Engineer: The target is recombination protein RecR from an Elusimicrobiota bacterium: MKSKVLDILAQALRYSFPHVGPRQAERMALKLLVLREEEFNHLTDSMTQARRRITRCDLCQDLTESKRCKICANPERNHGVVCVVENPQDVEAIEASRSYFGLYHVLHGSLEPKMETGLAGPGGLTLESLWTRLEGDPLIQEVILALDYDTRGELTSLYLTREIKKNFPSLKLTRIGGGLPFGGEVLYMDPATLRQALQARIDLNRQADKAEIGA

The starting nanobody, numbered sequentially, is: QVQLQESGGGLVQAGGSLRLSCAASGNTSSIYYMGWYRQAPGKEREFVAGIWRNGNTFYADSVKGRFTISRDNAKNTVYLQMNSLKPEDTAVYYCAVGDVFSRPRSGGYSYWGQGTQVTVSS

Predicted complex (target, then binder):
Amino acid sequence: MKSKVLDILAQALRYSFPHVGPRQAERMALKLLVLREEEFNHLTDSMTQARRRITRCDLCQDLTESKRCKICANPERNHGVVCVVENPQDVEAIEASRSYFGLYHVLHGSLEPKMETGLAGPGGLTLESLWTRLEGDPLIQEVILALDYDTRGELTSLYLTREIKKNFPSLKLTRIGGGLPFGGEVLYMDPATLRQALQARIDLNRQADKAEIGA
Amino acid sequence: QVQLQESGGGLVQAGGSLRLSCAASGNTSSIYYMGWYRQAPGKEREFVAGIWRNGNTFYADSVKGRFTISRDNAKNTVYLQMNSLKPEDTAVYYCAVGDVFSRPRSGGYSYWGQGTQVTVSS
């Protein structure tokens, strides 16, 4: 079937969702058009309610139904450590590992090694909120970079490392574990692997490592 | 490889006060969390108070308003000021330290002190 309206819908789906190709976007569009009225209304009502009720945490930018997410609002957590992640799902993965009890910051994106391709870039990257947070809270003592071990994650990590060392030289800066294989995504790692990677995090400040041993 | 030395325990009458101290030595750069725990005879060890390196504090409900935790990061020492003591506070008090990933209430710390006896007489 050829239709301008169908093509516009398929293109909107492709633009709005990562990892959706033209063929899959067309399938999604066609499925939406043949849903029973009750099913379609439930889907659109659910989308509307989620957009209305869910916002970004005013401290870490994670998705939450309140001004401040339950993690940032928990006084028993270690508020001196901020773990920087790309997506809300990364927060869920690290939480499920039960290996971390600090706070998070969600970037909602990553840097690209080249100019954006197609209609979508790294939308909603929240670097401004991260800088505002680090500048405004002198009690933060460490930042952990827990970005994916892929080209975008590496580029983002290098950029953040440079900017944090330049603008916040007293912060301890570490990166989630050197034991992760290249191409590994935080979201898909099992709990034990995540725990080991956090425990073996790499100190990016590279402290002067030798005191002269006088003995 | 952290060594902990507790002090300040003893015998005190109900309503009295004591101040516990715990000094950490060795590889102290990994210490983010310091906490106090207690164990009465025949009971499980329970959380009393904790403090993160940035100064954030929290307490068990049974001691809120009576106990105050503080720390001196330069000396790697944690303190527990215990006021309005009750006979129910009688226990061996333990200092524990943990890294950036510690979970204060669930335990699992690698480094514990030897404990100091606090006895509150009626």

Analyst: All structures and outcomes here are computed predictions, untested by experiment.

Engineer: How does a candidate with R53T, V100Y and R105N fare?

Analyst: It underperforms the starting design in silico. Binder R105 loses its salt bridge to target E76, and a bulky tyrosine replaces a valine that just grazes target N78, V81, E142 and R201. No reliable pose emerges, so the cause is unclear.

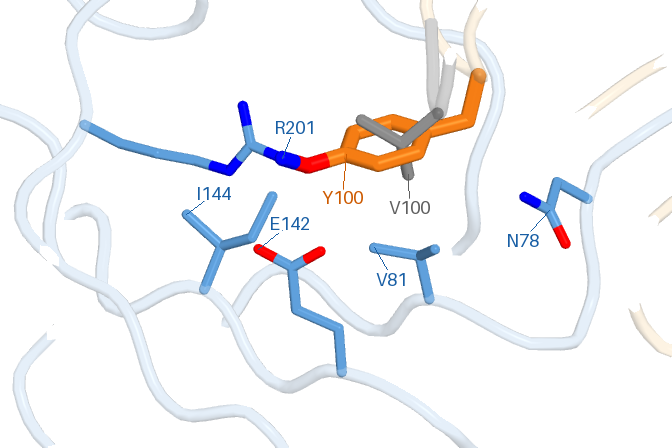
V100Y beside target N78, V81, E142, I144 and R201, with the old side chain gray, the new one orange and target residues blue. The close-ups each come from a single predicted structure, whose polar contacts are dashed; the text goes by what most predictions agree on, which may be fewer bonds.

Engineer: What about R103A alone?

Analyst: Predicted binding is reduced. Binder R103 sits near the like charge of target R77, but it also hydrogen-bonds to the backbone of target Y100 and rests against target F101. The alanine variant has no dependable placement, suggesting that those contacts outweigh the repulsion in this design.

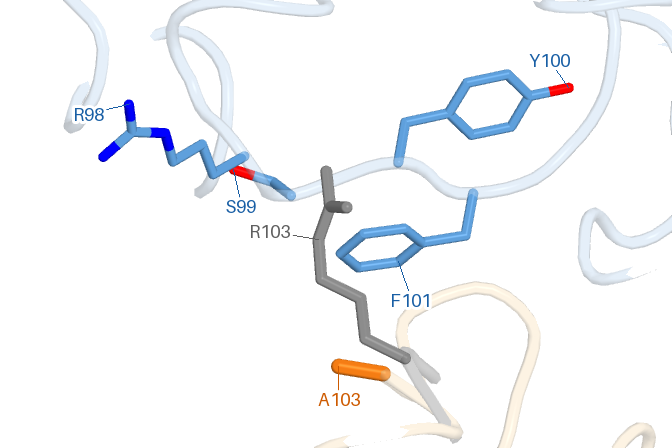
R103A with target R98, S99, Y100 and F101.

Engineer: And F58Y, V100I and P104L?

Analyst: The set is predicted to be deleterious. Originally, binder F58 lies against target E76, and binder P104 against target F101. Losing proline may loosen CDR3, but the new pose is uncertain and no change is isolated.

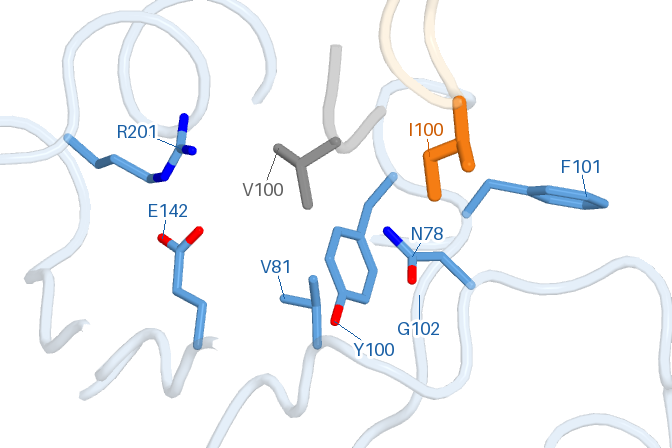
V100I laid onto the earlier pose, near target N78, V81, E142 and R201.

Engineer: What does R103P do?

Analyst: It underperforms in silico, with no trustworthy pose. Like alanine, proline cannot supply arginine's hydrogen bond to the target Y100 backbone, and it may also restrict the loop's shape.

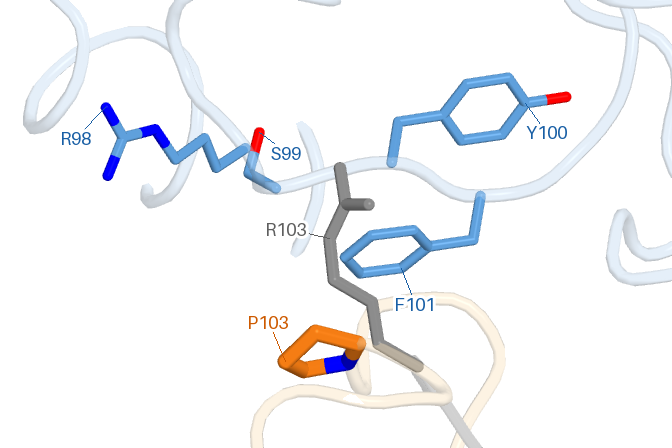
R103P beside target R98, S99, Y100 and F101.

Engineer: Suppose the changes are Y32F, W52H and R103K.

Analyst: Predicted binding is reduced. Binder W52, in CDR2, hydrogen-bonds to the target E76 backbone and lies against target R77 and N78. Histidine may be too small to do both, though the unresolved pose leaves the other changes equally suspect.

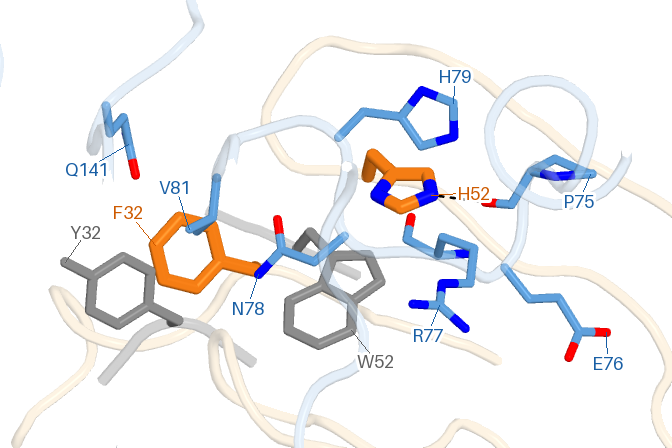
W52H and Y32F with target E76, R77, N78 and Q141.

Engineer: How about R53N, V100I and R103V?

Analyst: Together they are predicted to be roughly neutral. Binder N53 hydrogen-bonds to target N78 and Q141, while binder I100 meets target Y100 and forms a backbone hydrogen bond with target F101. However, binder V103 has no stable partner, and binder F101 leaves target Y100, I144 and R201, picking up S99. Gains and losses appear to cancel, and the start remains the running best.

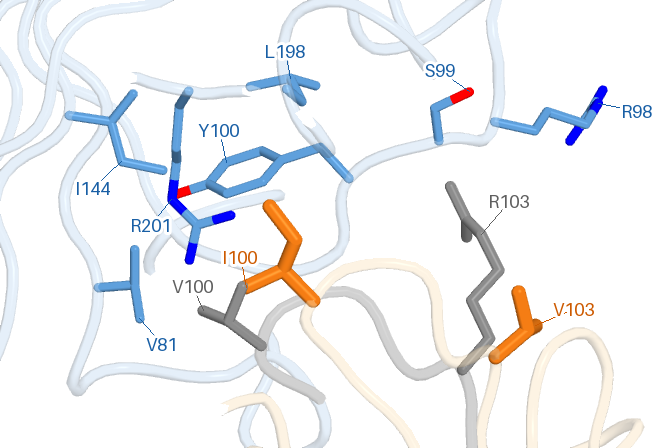
V100I and R103V among target V81, R98, Y100, I144 and R201.

Engineer: What comes of Y32K, F58M and R103L?

Analyst: This candidate underperforms in silico. It gives up the ring against target E76 and the hydrogen bond to target Y100, and puts a positive charge at a position near target K172. Any could matter, since its placement is uncertain.

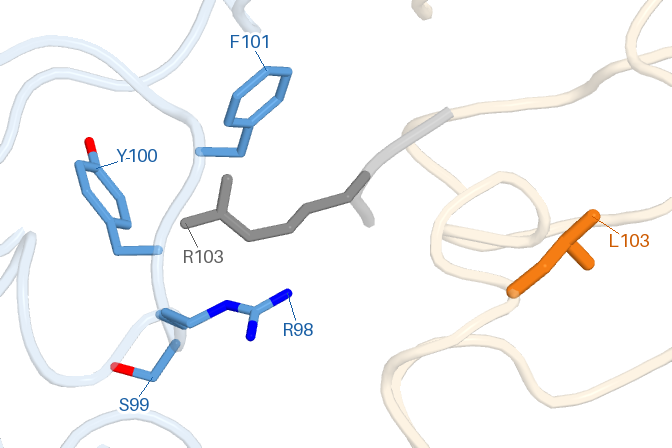
R103L laid onto the earlier pose, beside target R98, S99, Y100 and F101.

Engineer: And Y32F, R103L and P104I?

Analyst: They are predicted to be deleterious. Binder R103 and P104 both contact target F101, so replacing them together may disturb that part of CDR3. There is no reliable pose to confirm it.

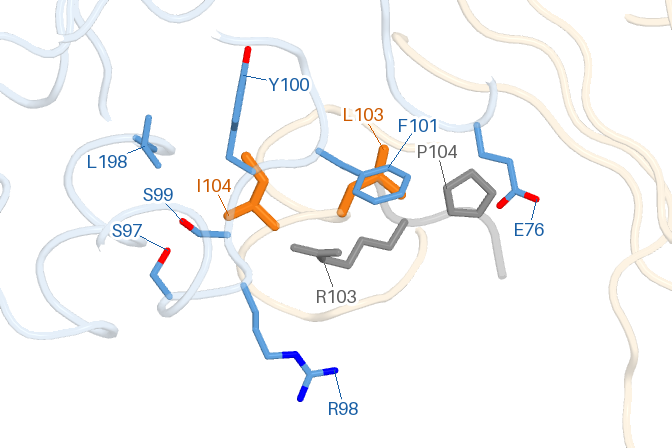
R103L and P104I laid onto the earlier pose, near target E76, R98, Y100 and F101.

Engineer: What happens with R53W, F101G and P104R?

Analyst: Predicted binding is reduced, and the pose is unresolved. Binder F101 nestles among target Y100, I144, L198 and R201, a largely hydrophobic patch that glycine cannot fill. That is a plausible cause, though the other changes may contribute.

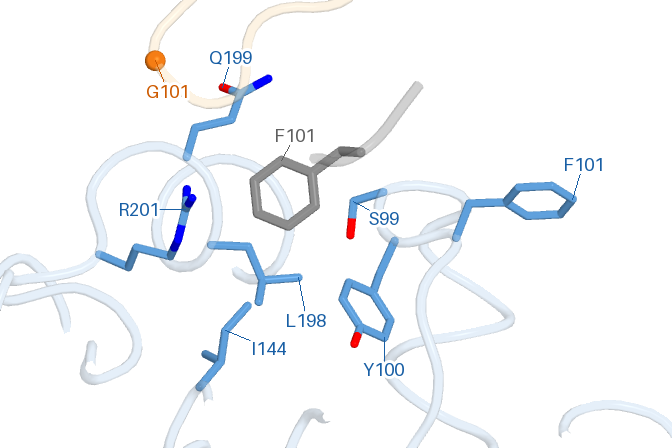
F101G laid onto the earlier pose, facing target Y100, I144, L198 and R201.

Engineer: What about Y32W alone?

Analyst: It outperforms the start in silico by a wide margin and becomes the running best. In CDR1, tyrosine only brushes target Q141, E142 and K172, whereas tryptophan sits firmly against Q141 and E142. Its larger ring probably spans a gap and covers the carbon-rich parts of those polar side chains.

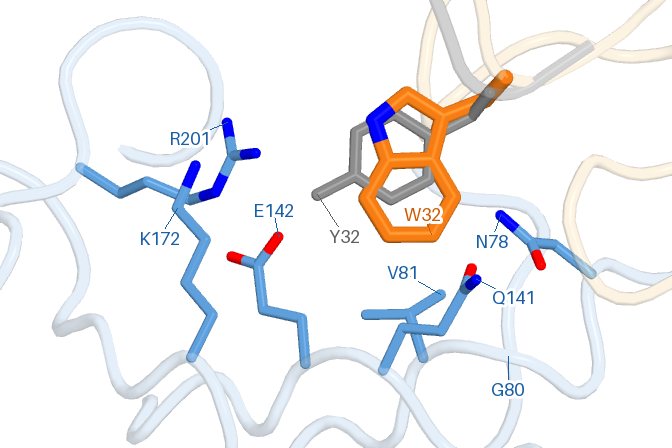
Y32W with target N78, G80, Q141, E142 and K172.

Engineer: With W32 in place, how do R53T and R105L fare?

Analyst: Predicted binding is essentially unchanged, so neither is kept. Binder T53 hydrogen-bonds to target Q141, which arginine only skims. Binder L105 still touches target E76 but cannot form the salt bridge. The gain may offset the loss.

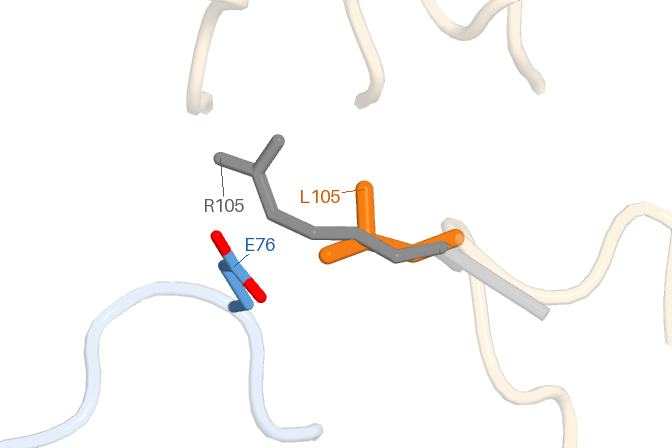
R105L beside target E76.

Engineer: And R53Y, N56D and F58N?

Analyst: They are predicted to be strongly deleterious. These CDR2 changes remove the ring against target E76, add a charge near target H79 and put a ring near target Q141. Without a dependable pose, their effects cannot be separated.

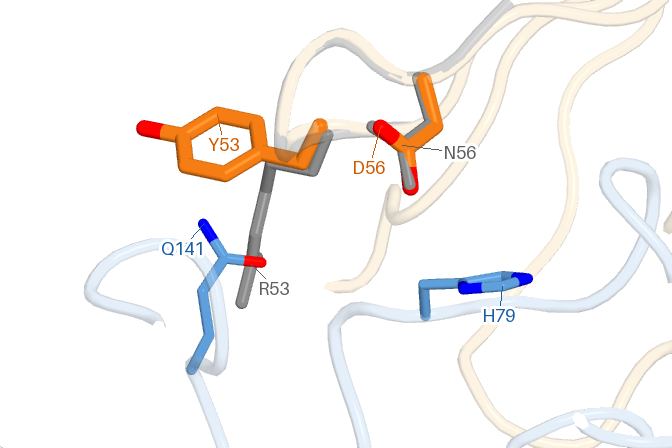
R53Y and N56D laid onto the earlier pose, with target H79 and Q141.

Engineer: What do N56Y and S102N do?

Analyst: Predicted binding is sharply reduced, with no clear placement. Binder N56 and S102 make only glancing contact with target H79 and F101, respectively, so lost contacts explain little. The larger replacements may lack room.

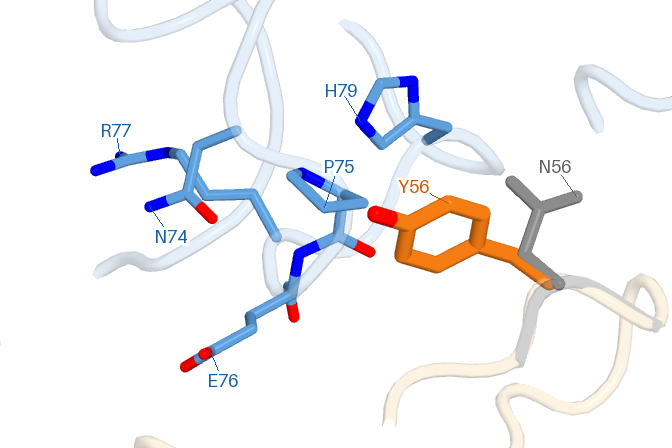
N56Y laid onto the earlier pose, near target P75, E76, R77 and H79.

Engineer: How about R105V by itself?

Analyst: It greatly underperforms in silico and gives no reliable pose. Valine cannot keep the salt bridge to target E76, which may matter here. Yet leucine also loses it and is tolerated alongside R53T, so the bridge is not the whole explanation.

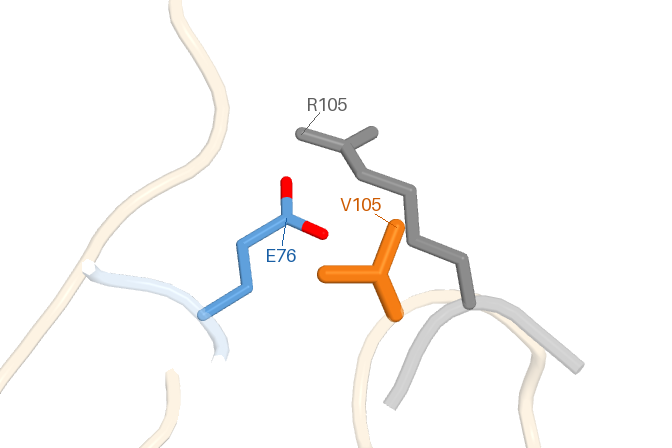
R105V beside target E76.

Engineer: Suppose the changes are W52T, F101N and S102M.

Analyst: Predicted binding is greatly reduced. Small polar residues replace both the tryptophan against target R77 and N78 and the phenylalanine in the patch around target I144 and L198. The pose is uncertain, but losing so much aromatic surface is a likely cause.

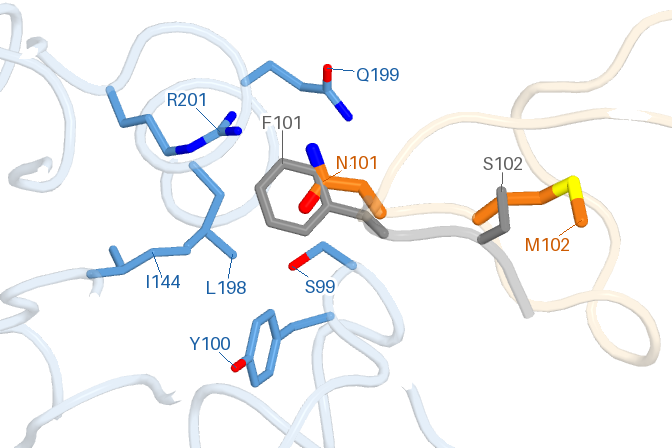
F101N and S102M laid onto the earlier pose, facing target Y100, I144, L198 and R201.

Engineer: And W52V alone?

Analyst: It is predicted to be strongly deleterious, with no convincing pose. Valine is hydrophobic, but lacks both the ring NH that bonds to the target E76 backbone and the broad face that covers target R77 and N78. Hydrophobicity alone seems insufficient here.

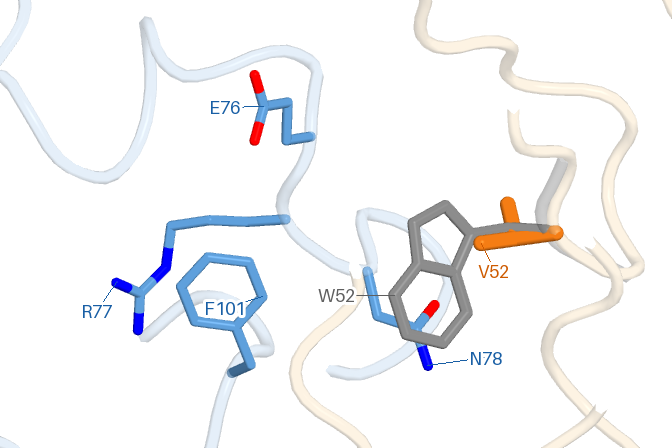
W52V laid onto the earlier pose, with target E76, R77, N78 and F101.

Engineer: What comes of N54G, S102T and R103E?

Analyst: Predicted binding is improved, and all three join W32 in the running best. Before these changes, binder R103 lies near the like charge of target R98 and no longer shows its original hydrogen bond. Glutamate keeps the contact with target F101 and plausibly relieves that repulsion.

Binder G54 has less contact with target L139 than asparagine does, and T102 remains peripheral. Elsewhere, binder N56 gains hydrogen bonds to the backbone of target P75 and R77, perhaps because glycine lets CDR2 adjust, and binder W32 reaches target G80. No single change can take the credit.

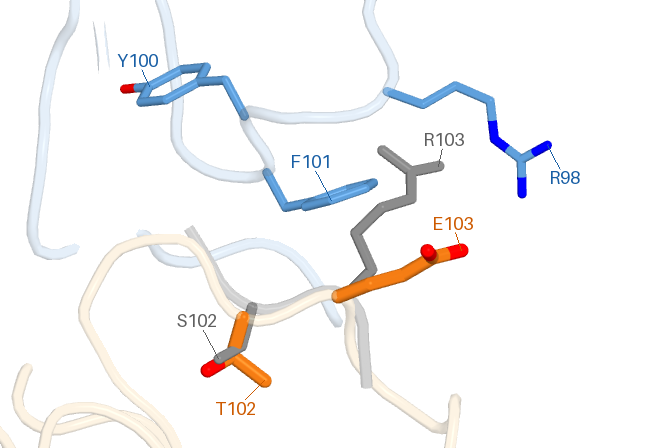
R103E and S102T with target R98, Y100 and F101.

Engineer: How do R53L and R105V fare on that design?

Analyst: The candidate outperforms the running best in silico, and both changes are kept. Binder L53 gives up the contact with target Q141, and binder V105 touches target E76 without a salt bridge. Meanwhile, binder N56 adds a hydrogen bond to the target H79 backbone, and binder F58 reaches target P75.

The local losses do not explain the improvement, though CDR2 may settle more closely. Since R105V alone is strongly deleterious in the earlier prediction, its effect appears to depend on the surrounding sequence.

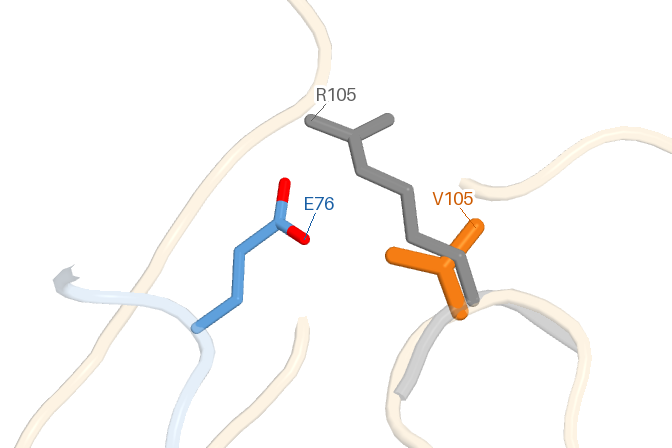
R105V next to target E76.

Engineer: Which design is best overall?

Analyst: The one carrying Y32W, R53L, N54G, S102T, R103E and R105V, which far outperforms the start in silico and has a confidently predicted interface: QVQLQESGGGLVQAGGSLRLSCAASGNTSSIWYMGWYRQAPGKEREFVAGIWLGGNTFYADSVKGRFTISRDNAKNTVYLQMNSLKPEDTAVYYCAVGDVFTEPVSGGYSYWGQGTQVTVSS

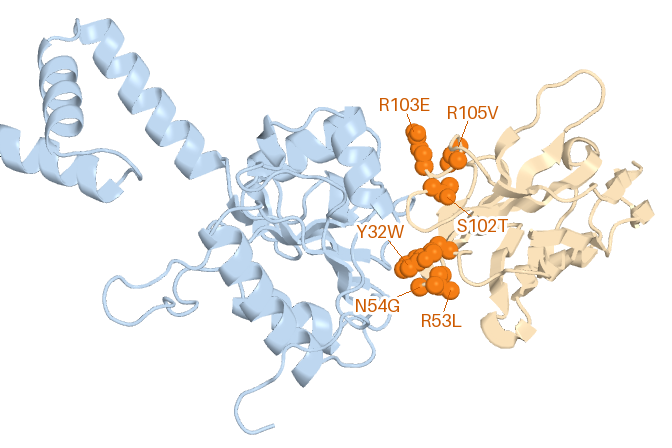
The whole final complex, with the target pale blue, the binder pale orange and side chains that differ from the start as orange spheres.

Engineer: What does this target want from a binder?

Analyst: The predictions favor a large aromatic residue in each binding loop. Binder W32 covers target N78, G80, Q141 and E142. Binder W52 lies along target R77 and N78 and bonds to the E76 backbone. Binder F101 fills the patch of target Y100, I144, L198, Q199 and R201. Single changes support both tryptophans, while the case for phenylalanine rests on contacts and combined changes.

Around these, the favored design uses binder N56 to hydrogen-bond to the backbone of target P75, R77 and H79, and the ring of binder F58 to cover target P75 and E76. In CDR3, compact V100 meets target N78 and V81, P104 meets target E76 and F101, and acidic E103 forms a salt bridge with target R98. Binder position 105 can contact target E76 with a nonpolar side chain, though that is tolerated only in candidates that also replace R53.

The predictions argue against shrinking the aromatic anchors or putting alanine or proline at binder position 103 and, less certainly, against replacing binder N56, F58 or P104.